Designing a minibinder against an Amoebophrya BART domain protein

The chemical problem at this site is to cover a mostly helical surface on which oily and aromatic side chains lie among charged ones, many of them acidic. A binder has to shield the first kind from water without stranding the second. The target is a BART domain-containing protein from an unclassified Amoebophrya, possibly just one domain of it. All structures and outcomes here are model predictions, not experimental results.

Target sequence: MSAVEAPAGEEKAKPKIKTMGPLETDRFLPMVNTYLENDFADALANFAEQYCREFRKLTNEQIATMNFETHKHRYHDLWHVYVRSIEKSLADFCHSRRIKEEELEMTIKQYEDLESDGEEAENGGKGAIDRECKRLLRGFIATTEYQSFMEFMVSYVGEIDESDGSGNEEEVC

Starting binder sequence: MSKEEKKSETRRRFRSRGKAWALLFKIKGLEKAGDFKGALELFEEFEKAEKGTSFYKRNKKFFEKLKEIIEEKLAAQ

Co-folded model of the target and the binder:
């Protein structure tokens, strides 16, 4: 008299769990690394090619001391354009990888919340993985900070000067 | 004509530096997170990979200053 109810209709019940969640760590880490090495580098190069020559006004002393407050108004305007360019670059990358903005936002929030708990506790292997994720996230956020922007532009000016034979400037493109 | 070719070559050179930029970006993130020891370790990896290249030589003073700042912050810990 064994039961006849062999509920074979299991598969269809794809868990109600289809709700939005943060990205898994094993997807997040490779995703960020791929973005940084390719799409971010391209976005930075495109912006720098267009604007980095304006940063030649910085003196050797300002560069040597990493003090970039001269011409603050103009550089801050360009910084805002840069931030929008990076944001678009990230949005395009996420779209191409079918990553929804909500998933990324939840992932960022997850690691921000761990900062208050995990960093102080310093627990074994889990703590090390969490620290790596936080490190990449903070580095990613840092790309939009004004100081980082200035550092990137100064480095690109050096690249252009080398390729153009040290200050050989053509008229505007 | 050669102006357009120079511009295209410069853009390709910028893009070919993606790996170096990604490392510098990660180093900056470690510094901002307060992990100065990790930042210095990764900086030494960057130095090992890039010393001897024209990219490193052109920006040597800049990279050395960045390293000095990280070292000062680590020592202040």
């Amino acid at each position: 008299m064994s039961a006849v109810e062999a509920p074979a209709g299991e598969e269809k019940a794809k868990p109600k769990i289809k709700t939005m969640g943060p990205l898994e760590t094993d997807r997040f880490l490779p995703m960020v690394n791929t973005y940084l090495e390719n799409d971010f580098a391209d976005a930075l190069a495109n912006f720098a090619e267009q604007y980095c020559r304006e940063f030649r006004k910085l003196t050797n002393e300002q560069i040597a001391t990493m003090n970039f407050e001269t011409h603050k108004h103009r550089y801050h305007d360009l910084w805002h354009v840069y931030v929008r360019s990076i944001e678009k670059s990230l949005a395009d990358f996420c779209h191409s990888r079918r990553i929804k903005e909500e998933e990324l936002e939840m992932t960022i929030k997850q690691y921000e919340d761990l900062e208050s708990d995990g960093e102080e506790a310093e627990n074994g292997g889990k703590g090390a993985i969490d620290r790596e994720c936080k490190r990449l996230l903070r580095g990613f956020i840092a790309t939009t900070e004004y100081q980082s922007f200035m550092e990137f532009m100064v480095s690109y000016v050096g690249e252009i000067d080398e390729s153009d034979g040290s200050g050989n400037e053509e008229e505007v493109c | 004509m050669s102006k357009e070719e120079k511009k295209s070559e410069t853009r390709r050179r910028f893009r070919s530096r993606g790996k170096a930029w990604a490392l510098l970006f990660k180093i900056k993130g470690l510094e901002k997170a307060g992990d100065f020891k990790g930042a210095l370790e990764l900086f030494e990896e960057f130095e090992k990979a890039e010393k001897g290249t024209s990219f490193y030589k052109r920006n040597k003073k800049f990279f050395e200053k960045l390293k000095e700042i990280i070292e000062e912050k680590l020592a202040a810990q």

The binder has 77 residues and meets the target through its first and third helices. Each round makes replacements in the reference, the best design so far, and is compared with it.

1. K3→E and W21→E both alter helix 1. K3 only grazes target E171, whereas W21 lies against target F152, S155 and Y156. The variant is predicted to bind worse, and the reference stands. No reliable pose emerges. A charge in place of a ring among aromatic neighbours is the likelier cause, though the replacements are not tested separately.

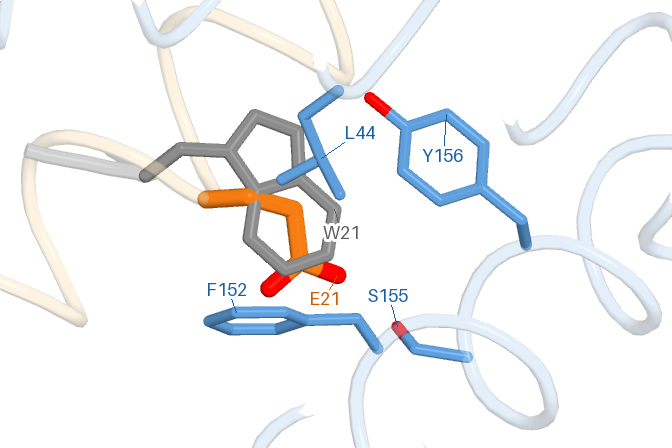
W21→E near target L44, F152, S155 and Y156, with the old side chain gray, the new one orange and target residues blue. Dashes in these pictures mark polar contacts in a single prediction; the text follows the consensus of the predictions, so the two can differ.

2. F25→D, in helix 1, replaces a ring resting on target T143, and I69→L, in helix 3, changes a residue that brushes target M66. Predicted affinity falls steeply, so neither is kept. The model cannot place this variant with confidence. Leucine resembles isoleucine, so suspicion falls on the aspartate, which is costly to remove from water.

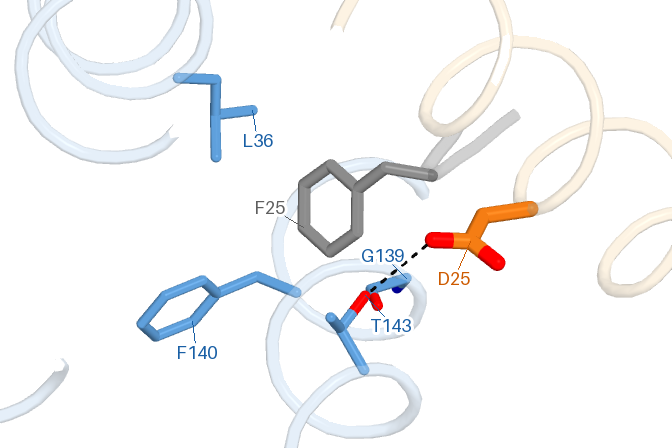
F25→D beside target L36, G139, F140 and T143.

3. F55→W and K65→R are both in helix 3, where F55 hardly reaches target E159 and K65 leans on target M66. The pair ranks higher and becomes the reference. W55 packs against target S155, while R65 has no steady partner. Elsewhere, binder F25 gains target F152, binder S54 hydrogen-bonds to target E162, and binder R58 loses its salt bridge to target E159. The larger indole may span a gap, but the credit belongs to the pair.

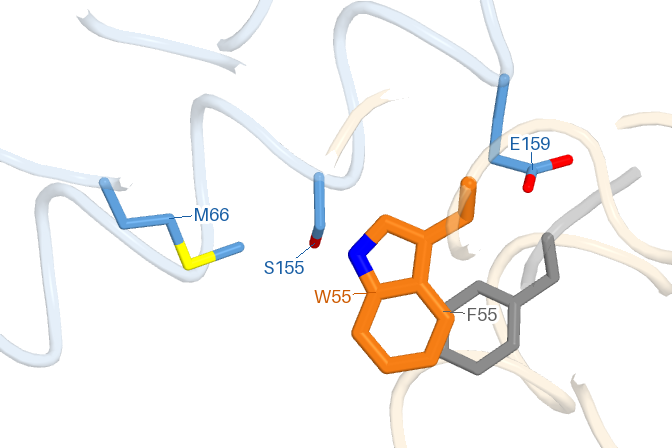
F55→W with target M66, S155 and E159, the old binder laid onto the new pose.

4. G18→P changes a helix 1 glycine whose backbone hydrogen-bonds to target Y156, and S54→N changes the serine bonded to target E162. The result is a large predicted loss, and both are dropped. The binding mode becomes uncertain. Proline lacks an amide hydrogen and tends to kink a helix, which could disrupt this close approach, although the asparagine may contribute.

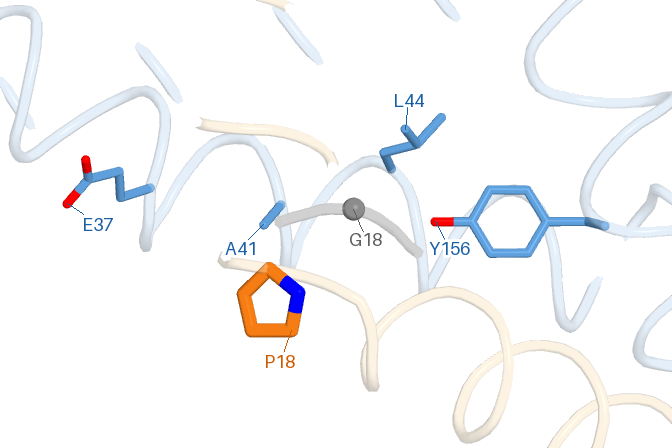
G18→P near target E37, A41, L44 and Y156, the variant laid onto the earlier design's pose.

5. F14→R acts alone in helix 1. The ring sits among target A45, A48, E49, C52, Y156, E159 and I160, and its backbone bonds to Y156. The replacement is predicted to be harmful and is discarded. No dependable complex is modelled. Despite the nearby glutamates, this pocket seems to need nonpolar bulk more than a positive charge.

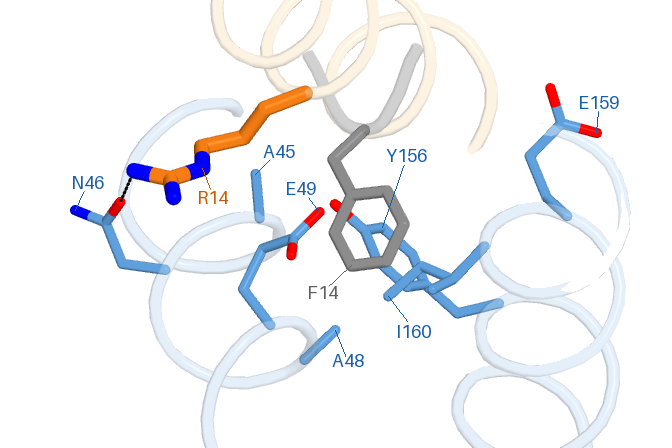
F14→R among target A45, N46, A48, E49, Y156, E159 and I160.

6. G18→A adds a methyl group at the backbone contact with target Y156. R58→L removes a helix 3 arginine that, in the reference, pairs with target D161. This variant ranks lower and is set aside. A18 only skims target E37 and A41, and L58 rests on target E162. Losing a positive charge beside an acidic stretch is a plausible cost, but the methyl could also matter.

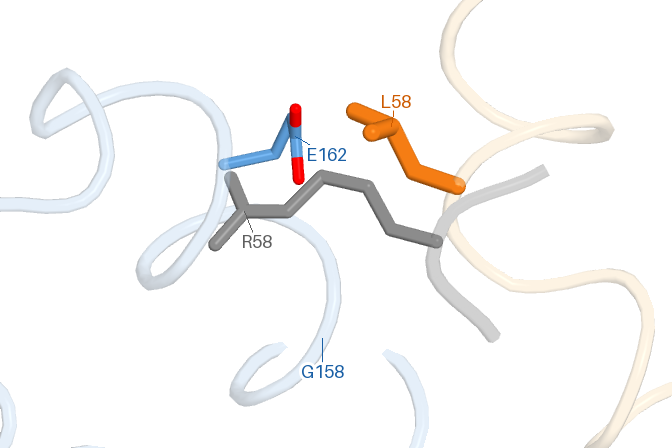
R58→L beside target G158 and E162, the old binder laid onto the new pose.

7. S54→R and K61→R put arginines in helix 3, where S54 bonds to target E162 and K61 lies on target A64. Predicted affinity is essentially unchanged, and the reference stays. R54 forms a salt bridge with E162, while R61 nearly loses touch with A64. Trading one polar contact for another may bring little if both are exposed to water.

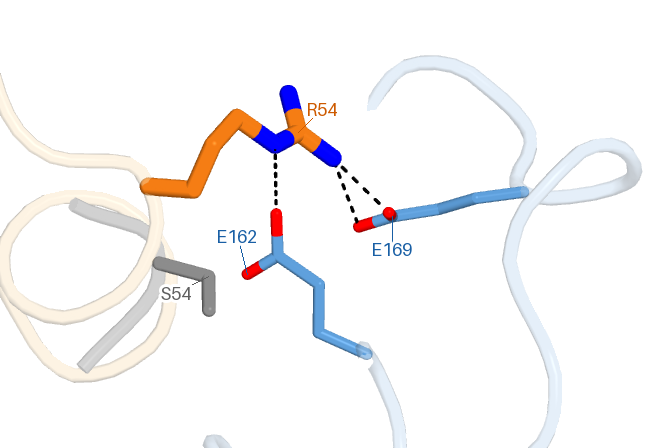
S54→R with target E162 and E169.

8. G18→D places an acid, with no other change, where the binder backbone meets target Y156. The variant is predicted to bind much worse and is not retained. Its pose is unresolved. Aspartate probably crowds a tight spot and brings negative charge toward target E37 and D42.

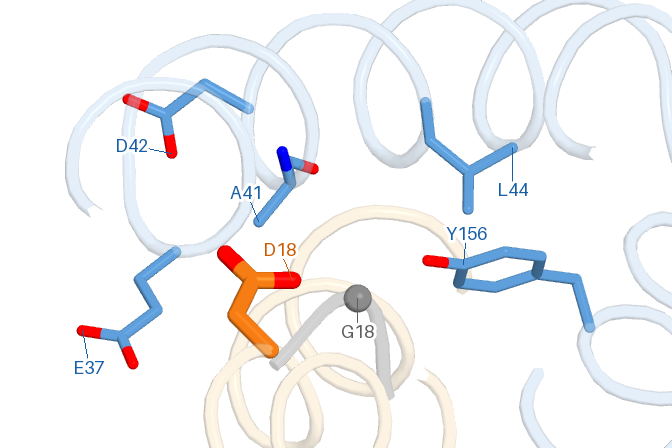
G18→D near target E37, A41, D42, L44 and Y156, the variant laid onto the earlier design's pose.

9. R11→F removes a helix 1 salt bridge to target E49, and F14→V shrinks the ring lodged between target A45, Y156 and I160. Together they rank far lower, leaving the reference in place. The model settles on no trustworthy arrangement. A broken ion pair and an underfilled pocket could each be responsible.

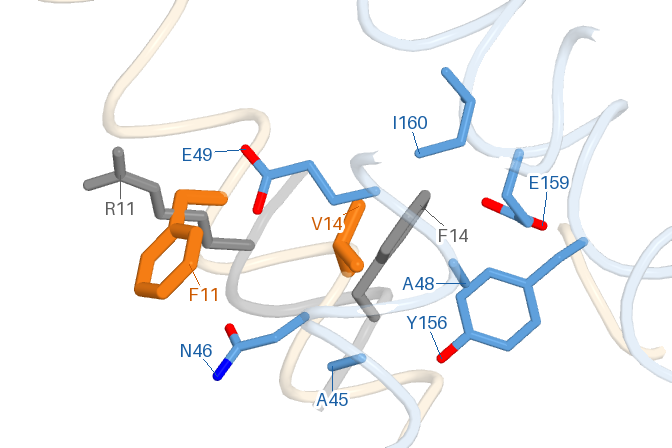
F14→V and R11→F with target A45, N46, A48, E49, Y156, E159 and I160.

10. F62→L alters a helix 3 residue that touches target T65, M66 and E151 and shares a backbone hydrogen bond with target A64. This is a large predicted gain, and it gives the new reference. L62 keeps only E151, but helix 1 shifts its contacts: binder K19, A22 and F25 pick up target A41, F40 and L44, respectively, while binder F14 leaves target A45 and F25 leaves target F152. The smaller side chain may let the whole binder seat more comfortably.

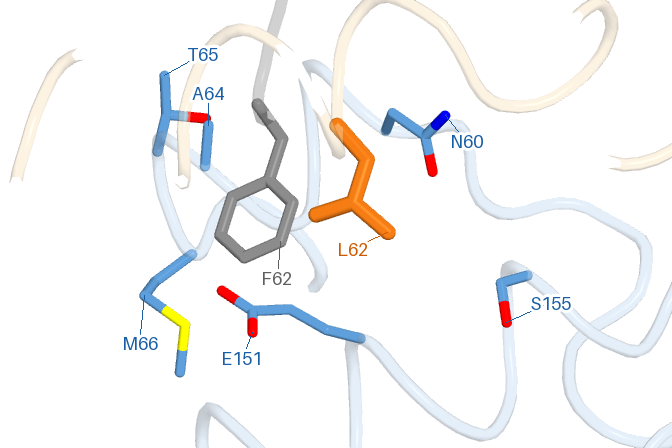
F62→L among target N60, A64, T65, M66, E151 and S155.

11. F14→I replaces the ring now against target E49, Y156, E159 and I160, and K26→E reverses the charge of a helix 1 residue lying on target L136. Predicted affinity falls, and the reference is unchanged. I14 gains target A45 but loses E159, while E26 trades L136 for a salt bridge with target R135. The new ion pair apparently cannot offset the altered packing, though neither replacement is isolated.

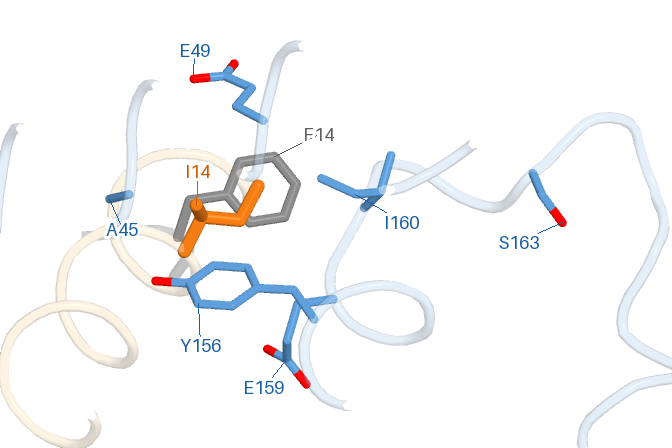
F14→I among target A45, E49, Y156, E159, I160 and S163.

12. R17→N shortens a helix 1 side chain that runs along target Y156 and E159. It is predicted to be harmless but no improvement, and is not adopted. N17 retains Y156, and binder R15 gains contact with target D42. Arginine's reach and charge seem dispensable here.

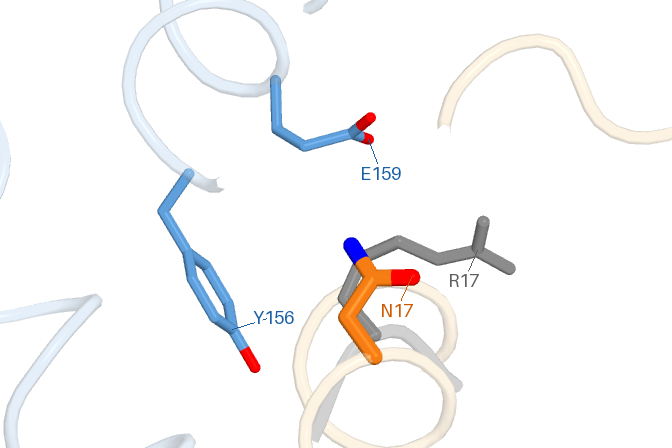
R17→N beside target Y156 and E159.

13. F14→Y adds a hydroxyl to the ring beside target Y156 and I160. K32→L changes a helix 1 lysine that lies on target R138 and A142 and pairs with target E145. The variant ranks about level with the reference, which stays. Y14 reaches target A48 and C52 but leaves I160, and L32 keeps the packing without the salt bridge. Binder R11 pairs with target E49 again, while binder R17 and W55 lose target E159. Keeping a ring at 14 probably preserves the fit.

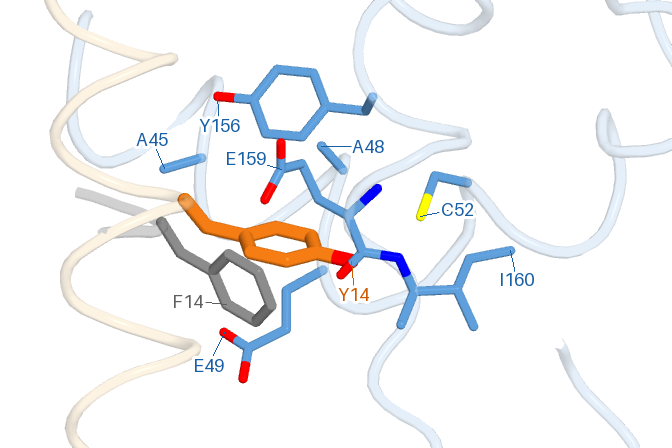
F14→Y among target A45, A48, E49, C52, Y156, E159 and I160.

14. L66→Y enlarges a helix 3 residue at the fringe of target E151. The design is predicted to bind worse, so leucine remains. Y66 finds no lasting partner on the target, and the contacts do not explain the loss.

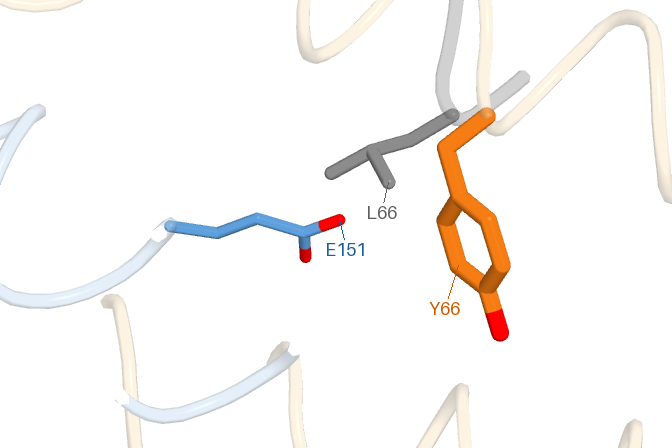
L66→Y near target E151.

15. G18→A returns, now with G29→A, also in helix 1. G18 bonds through its backbone to target Y156, and G29 lightly touches target R135, R138 and G139. There is no clear predicted gain or loss, and both glycines stay. A18 keeps the hydrogen bond and nestles against target A41, L44 and A45, A29 meets G139, and binder K19 loses A41. A methyl seems to fit at 18, hinting that R58→L caused the loss in round 6, although the reference has since changed.

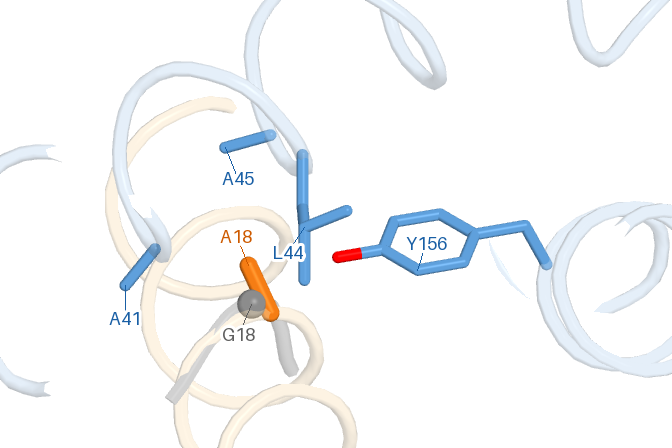
G18→A with target A41, L44, A45 and Y156.

16. W21→F and L30→A both trim helix 1. W21 touches target E151, F152 and S155, hydrogen-bonding to the serine, and L30 rests on target R135. The pair is predicted to be helpful and becomes the reference. F21 sits against target L44, F152 and Y156, and A30 still meets R135. Binder R11 bridges to target E49 and binder A22 reaches target E37, while binder F14 loses its bond to Y156 and binder R17 its packing. The smaller ring may suit this nonpolar patch better, but its share cannot be separated from the alanine's.

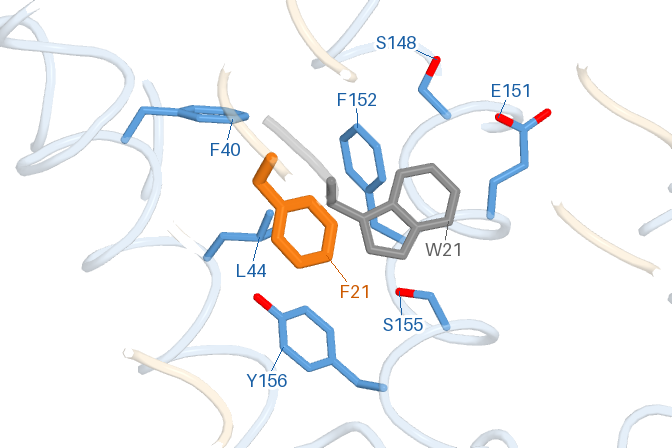
W21→F among target F40, L44, S148, E151, F152, S155 and Y156.

The best design overall carries W21→F, L30→A, F55→W, F62→L and K65→R. It ranks far higher than the start, with a confidently modelled interface.

Final binder sequence: MSKEEKKSETRRRFRSRGKAFALLFKIKGAEKAGDFKGALELFEEFEKAEKGTSWYKRNKKLFERLKEIIEEKLAAQ

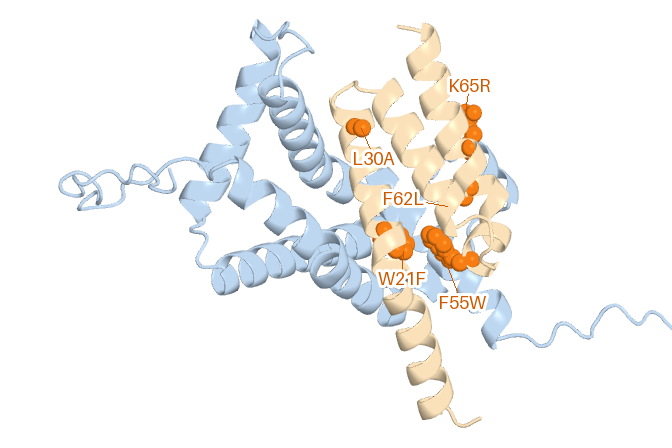
The final complex, with the target pale blue, the binder pale orange and side chains that differ from the start as orange spheres.

The predictions favor an aromatic core on binder helix 1. Position 14 takes phenylalanine or tyrosine against target E49, Y156 and E159. F21 covers target L44, F152 and Y156, and F25 fills the space among target L36, F40, L136 and F140. Position 18 should stay as small as glycine or alanine. On helix 3, the clearest preference is leucine over phenylalanine at 62, near target M66 and E151. Tryptophan at 55, on target S155, has support only as part of a pair.

Around this core, the favored design sets binder R11, R15, K28, K32 and R58 against target acids, though added salt bridges bring no evident predicted gain. The predictions argue against arginine at 14, aspartate at 18 and tyrosine at 66. With less certainty, because they come paired with other replacements, they also disfavor acids at 21 and 25, proline at 18, valine or isoleucine at 14 and leucine at 58.